# Antibody Fv variants against a bacterial mRNA interferase

The target is a bacterial mRNA interferase.

Target sequence: MGMVVKRFDVFLVNLDPTVGSEIQKTRPCVVISPDEMNRYIATVIIAPMTTKGKQYPTRLVCQFQGKNGQLVLDQIRTVDKNRLVKKLGRISQDEQKMLLDILAEMFAE

Starting Fv, numbered sequentially along each chain: VH: QITLKESGPTLVKPTQTLTLTCTFSGFSLADLSMVVSWIRQPPGKALEWLASINGDDDKDYNPSLKSRLTVTKDTSKNQVVLTMTNMDPVDTATYYCAREFLVYFEYWGQGTLVTVSS VL: DIQMTQSPSSLSTSVGDRVTITCRASQDIIEVVAWYQQKPGKAPKLLIYDADTLHSGVASRFSGSGSGTDFTFTISSLQPEDVATYFCQQMDKLPATFGQGTKLEIK

Backbone model:
Amino acid sequence: MGMVVKRFDVFLVNLDPTVGSEIQKTRPCVVISPDEMNRYIATVIIAPMTTKGKQYPTRLVCQFQGKNGQLVLDQIRTVDKNRLVKKLGRISQDEQKMLLDILAEMFAE
Amino acid sequence: QITLKESGPTLVKPTQTLTLTCTFSGFSLADLSMVVSWIRQPPGKALEWLASINGDDDKDYNPSLKSRLTVTKDTSKNQVVLTMTNMDPVDTATYYCAREFLVYFEYWGQGTLVTVSS
Amino acid sequence: DIQMTQSPSSLSTSVGDRVTITCRASQDIIEVVAWYQQKPGKAPKLLIYDADTLHSGVASRFSGSGSGTDFTFTISSLQPEDVATYFCQQMDKLPATFGQGTKLEIK
């Protein structure tokens, strides 16, 4: 049908409007929602990338398109697929594993 | 150091197929985040985006030219190949390959002038 | 396709002057806009991306701004090496489209 969205794809995403300390503008975001959801639901769950800010346990140091940055897992969002501008690529297998480990830790008891 | 270089014929006759190769270094399309694009510029005119291909083998084409364009890659050779069918004198232009950053063209080759003439 | 219309088409001014070039999109777009410099016989060089972000290694006298349909590129104090053609690019909607360019000269 239209755009195919898979977990661990990186899309350029329009995040605005936002408030306060929310990461804003249009920037790379990784899809973290599982493909079962991505296939059937009009929204996806994403985590933004940034080159700024301090490290925290909920942030994953990453490299994308030759640039160093962080995946900001403390600012995951559900967004409508219409906010997705273009697929930029995917994160590496190592980053995928580390991302899932951090998410599991964040939500563990 | 990132470099890109276009190669192929500089003179093509009308109706022939143009094949251009972009050879690059300093990055690889084994990295699924990397994107290489083709852009052309007719003499004295605006740039026109043609096609893009990424390491995940996703391809985008300019809709106005899609029926005439094919882009492919050879990851092991660090090459991207553009094929454009049914060339016409209006297709005379400098053809560039470039590596994208987000959706912008960050690193460019020097360009190759392709003249379409009898 | 989204048209990007630049003005002026050419500009002649003095070293040290402030230069302003505008691009108007044929419809509202998000700030996925870039500005390039191109010297004769050379490939374009990316200066500004995301409408207002300076690309690495680009002199601070260059800047960009804008939203919606109106985008502006500024050189705060023109230098001799800035003689070139400048043009904008959008990629909010495929296909990527470029402005027709503004040729900048020094008197």

All structures and all effects of mutation described here are computed predictions, not measurements.

## CDR-H2, CDR-H3 and CDR-L3 at target K67, V85 and K86

The first step takes the starting Fv as the reference and makes VH D60→E in CDR-H2, where the aspartate only grazes target K86. Predicted binding holds steady. The longer glutamate forms a salt bridge with that lysine, but an ion pair between flexible side chains may be worth little alone. The mutation is not kept.

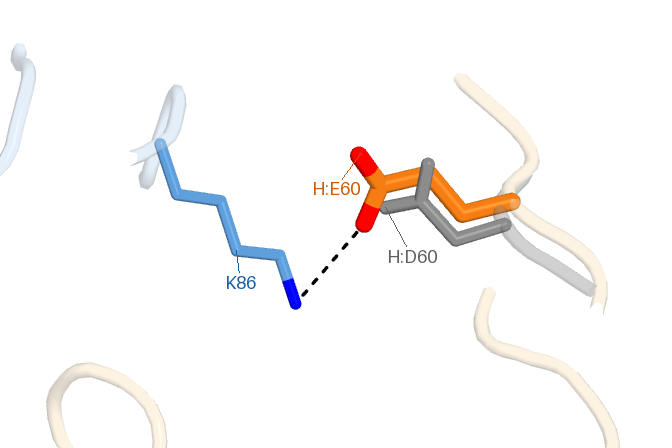
VH D60→E beside target K86, with the old side chain in gray, the new one in orange and the target in blue. In every panel, a dashed line is a polar contact in that particular model; the discussion ignores those that don't recur across predictions.

VH F101→Y adds a hydroxyl to a CDR-H3 ring that lies against target K67. In the prediction, the binder performs like the reference. Tyrosine rests on the same lysine, and its hydroxyl appears to find no partner, so phenylalanine stays.

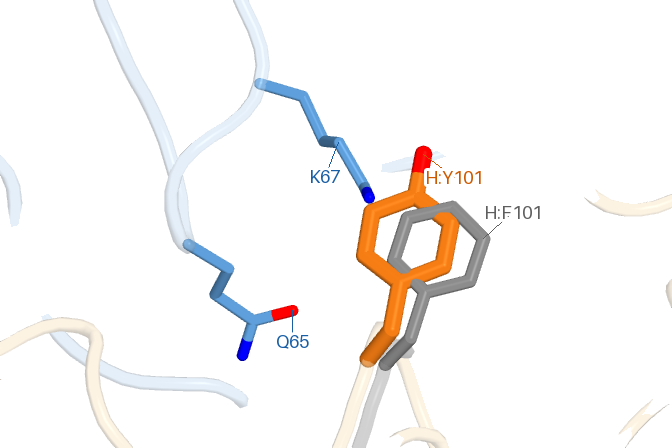
VH F101→Y with target Q65 and K67.

VL D92→V replaces a CDR-L3 aspartate in marginal contact with target V85. The mutation is predicted to stabilize the complex, and the variant becomes the reference. Valine packs against target V85, a nonpolar side chain that probably suits it better than it suits a carboxylate. VL E31 also gains hydrogen bonds to the side chain and backbone of target T26.

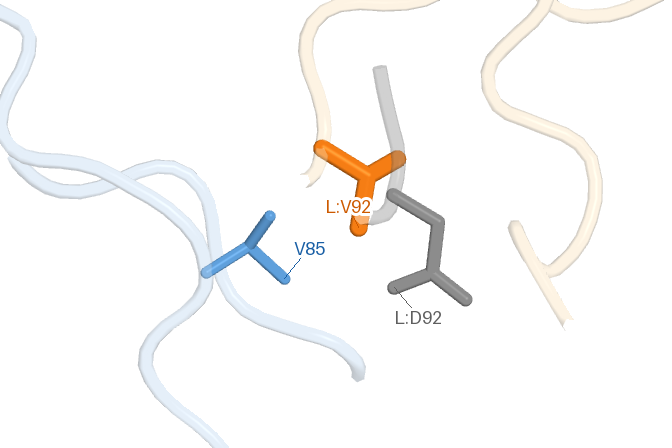
VL D92→V with target V85.

The next step pairs VH D60→E with VH F101→W; the old residues brush target K86 and lie on target K67, respectively. Together the mutations favor predicted binding, and both enter the reference. The glutamate bridges to target K86 and the tryptophan stays on target K67. VL L94 now also meets target K86, while VH L32 leaves target R90. A broader ring may cover the lysine's aliphatic stem better, but although the glutamate was neutral earlier, the tryptophan is not tested without it, so the gain belongs to the pair.

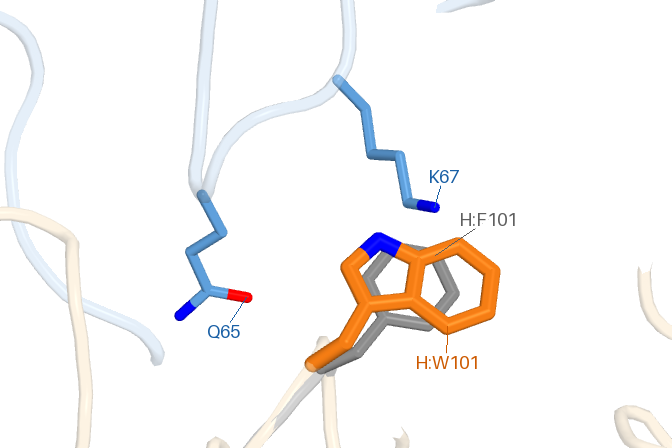
VH F101→W with target Q65 and K67.

## VL side chains at target K86 and T26

VL M91→Y puts an aromatic ring where a CDR-L3 methionine packs against target K86. With tyrosine in place, the modelled binder matches the reference. The ring keeps that contact while VL L94 loses its own, suggesting a rearrangement around the lysine with no net benefit. Methionine is retained.

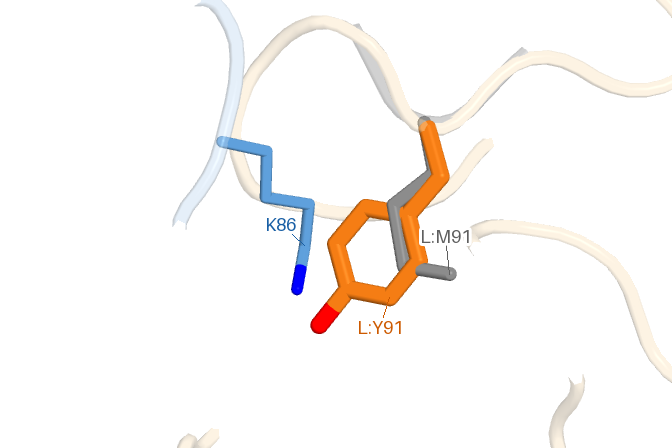
VL M91→Y with target K86.

VL V32→I enlarges a CDR-L1 residue that rests on target T26. Computed binding stays level with the reference, which is unchanged. Isoleucine reaches target L12 and V85 as well as T26, so the site seems to have room for another methyl group without rewarding it.

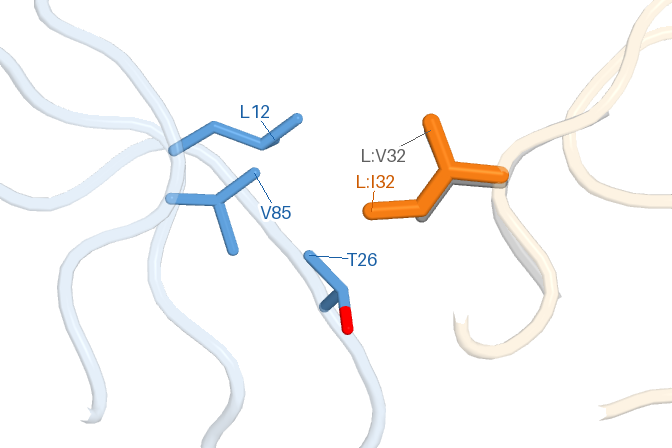
VL V32→I with target L12, T26 and V85.

## The target's Q65 loop and neighboring strands

VH S33→P alters a CDR-H1 serine that packs against target F64 and Q65. The serine hydrogen-bonds to Q65 through its own backbone, and also to that residue's backbone through its hydroxyl. The variant is predicted to underperform the reference and is dropped. Proline preserves the packing and the first bond, but has no hydroxyl for the second. That loss, or the ring's constraint on the loop, probably outweighs a new salt bridge between VL D50 and target K25.

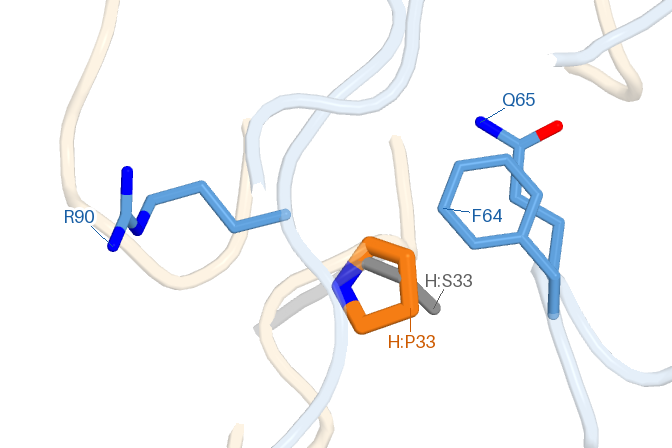
VH S33→P with target F64, Q65 and R90.

VH V103→Q changes a CDR-H3 valine seated against target L12 and K86. The mutation strongly destabilizes the modelled complex and is rejected. Glutamine keeps only the leucine contact, and both the VH E60 salt bridge to target K86 and the VL E31 bond to the target T26 side chain disappear. A long polar amide is likely a poor fit among the nonpolar carbons of the leucine and the lysine stem.

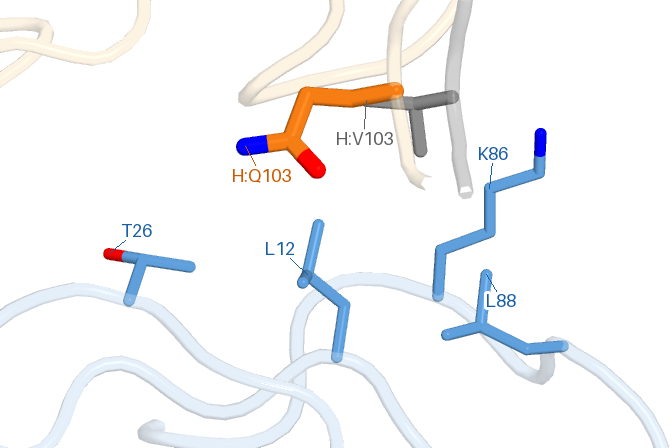
VH V103→Q with target L12, T26, K86 and L88.

VH D56→S is combined with VL I30→E. In the reference, the CDR-H2 aspartate skims target R90 and the CDR-L1 isoleucine lies against target N14. The pair strongly disfavors predicted binding, and neither is kept. Serine has no stable contact, whereas glutamate stays on target N14 and hydrogen-bonds to it and to T26. Target K86 loses both VH E60 and VL L94. The new bonds may not repay the cost of desolvating a carboxylate, but the two mutations' effects cannot be separated.

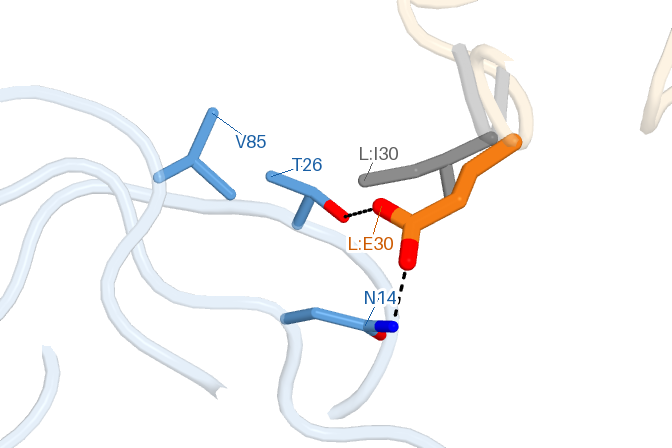
VL I30→E with target N14, T26 and V85.

VH W101→Y shrinks the ring lying on target K67. With this mutation, the binder is expected to match the reference, and tryptophan remains. Tyrosine makes the same contact, which suggests that an aromatic face matters more here than the indole itself.

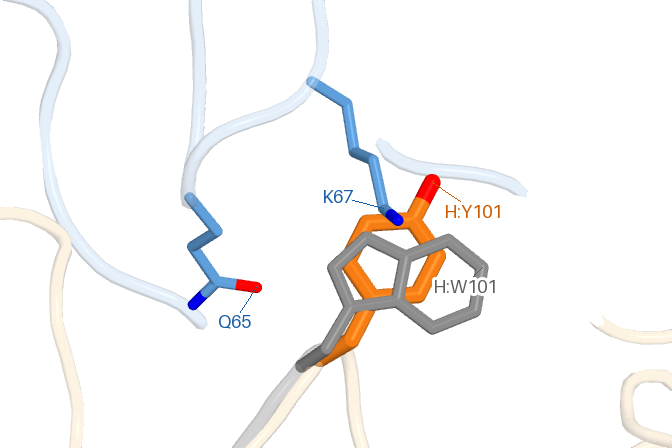
VH W101→Y with target Q65 and K67.

## VH loops along target Q63–Q65 and K86–R90

VH V35→T swaps a methyl for a hydroxyl in a CDR-H1 residue that lightly touches target Q65 and L88. Predicted binding deteriorates, so valine stays. Threonine holds no steady contact, and VH E60 and VL L94 disengage from target K86. The valine may support the surrounding loops, since its slight direct contacts hardly explain the loss.

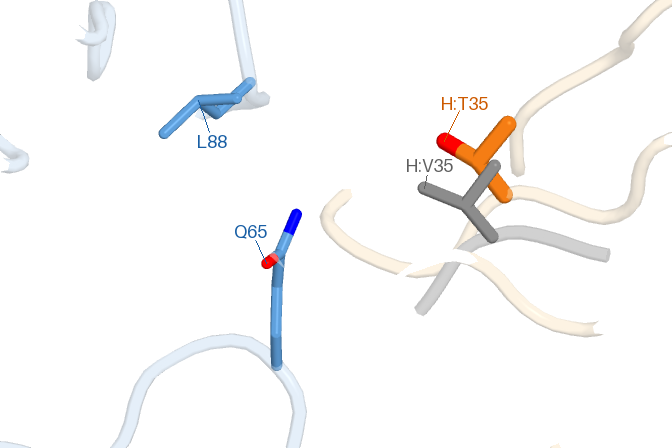
VH V35→T with target Q65 and L88.

VH D31→Q and VH D58→Q together remove two negative charges, the first at the fringe of target Q63 and the second in a salt bridge with target K87. The modelled binder performs like the reference, and neither mutation is carried forward. VH Q31 remains peripheral and VH Q58 loses the bridge. VH S33 trades some of its contacts with target Q65 for a hydrogen bond to the backbone of target R90, and VL L94 leaves target K86. The bridge appears dispensable, unless the other changes compensate.

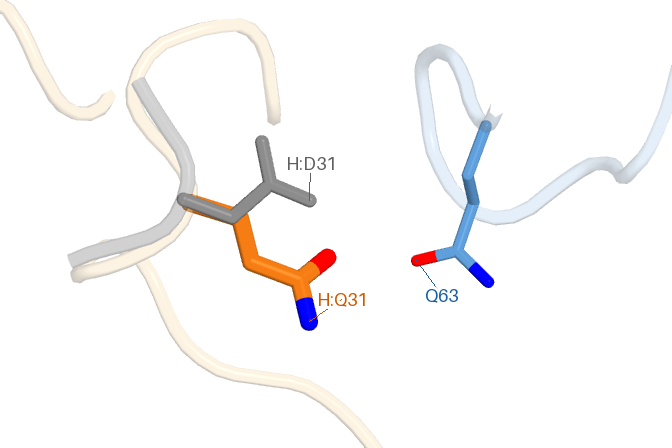
VH D31→Q with target Q63.

VH L102→F replaces a CDR-H3 leucine that contacts target P28 and bonds through its backbone to target Q65. The computed complex is greatly destabilized, and leucine is retained. Phenylalanine keeps both interactions and adds packing against target L88, so the contacts do not account for the result. The rigid ring may be too bulky for the site.

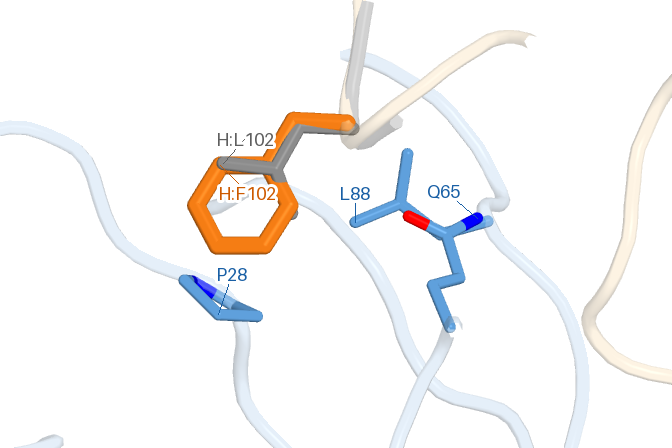
VH L102→F with target P28, Q65 and L88.

VH V103→E comes with VL D52→Y. The valine sits against target L12 and K86, and the CDR-L2 aspartate forms a salt bridge with target K25. These mutations sharply disfavor predicted binding and are discarded. Glutamate touches only target L12, tyrosine finds no lasting partner, and target K86 again loses VH E60 and VL L94. The resemblance to VH V103→Q suggests that a long polar side chain is unwelcome even when its charge complements the lysine, although the lost bridge to target K25 may contribute.

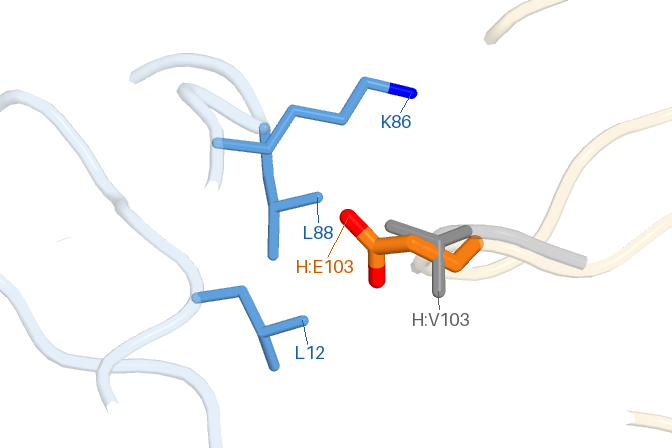
VH V103→E with target L12, K86 and L88.

VH N54→F changes a CDR-H2 asparagine that has no persistent contact with the target. With phenylalanine in place, the binder is predicted to outperform the reference and replaces it. The ring lies along target K87, L88 and G89, where glycine's lack of a side chain probably lets it approach the strand closely. VH L32 and VH S33 gain backbone-to-backbone hydrogen bonds with target R90, and VH L32 packs against that residue again. VL E31 loses its bond to the backbone of target T26.

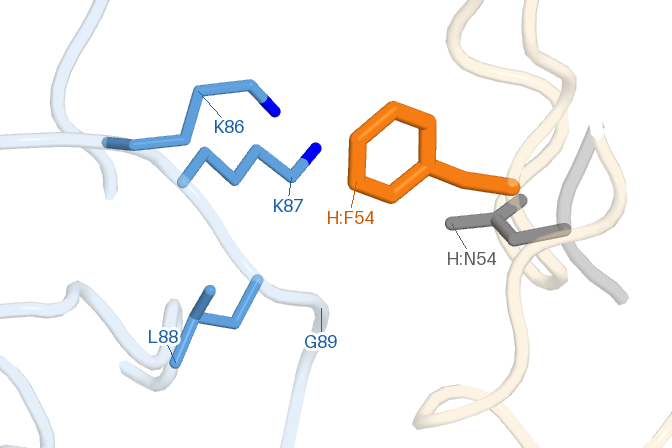
VH N54→F with target K86, K87, L88 and G89.

## The whole interface

The best design of the series carries VH N54→F, VH D60→E, VH F101→W and VL D92→V. Its predicted binding is far better than that of the starting Fv, and its interface is modelled with confidence.

Final sequence: VH: QITLKESGPTLVKPTQTLTLTCTFSGFSLADLSMVVSWIRQPPGKALEWLASIFGDDDKEYNPSLKSRLTVTKDTSKNQVVLTMTNMDPVDTATYYCAREWLVYFEYWGQGTLVTVSS VL: DIQMTQSPSSLSTSVGDRVTITCRASQDIIEVVAWYQQKPGKAPKLLIYDADTLHSGVASRFSGSGSGTDFTFTISSLQPEDVATYFCQQMVKLPATFGQGTKLEIK

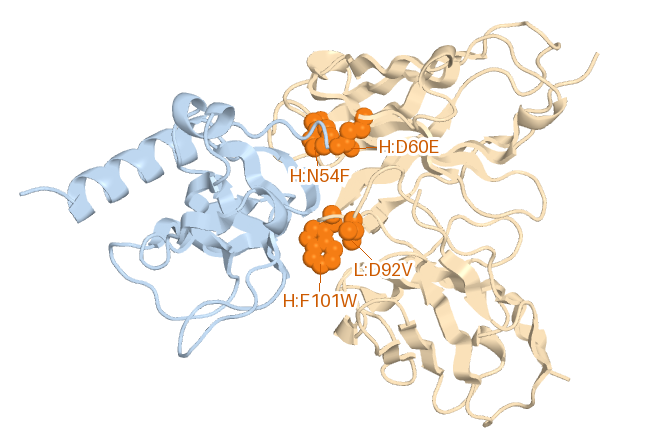
The final complex, with the target in pale blue, the binder in pale orange and side chains that differ from the start as orange spheres.

The predictions favor nonpolar coverage of the target's V85–G89 strand: an aromatic ring at VH 54, a small hydrophobic residue at VL 92, and a compact valine at VH 103 against target L12 and K86. Around the target's Q65 loop, they favor serine at VH 33 for its hydrogen bonding, valine at VH 35 and leucine at VH 102. Tryptophan or tyrosine at VH 101 suits target K67, in combination with glutamate at VH 60 reaching target K86.

Acidic residues complement the target's lysines, but an added salt bridge or extra packing does not by itself ensure better predicted binding. The predictions argue against long polar side chains at VH 103, phenylalanine at VH 102, proline at VH 33 and threonine at VH 35. They also disfavor serine at VH 56 together with glutamate at VL 30.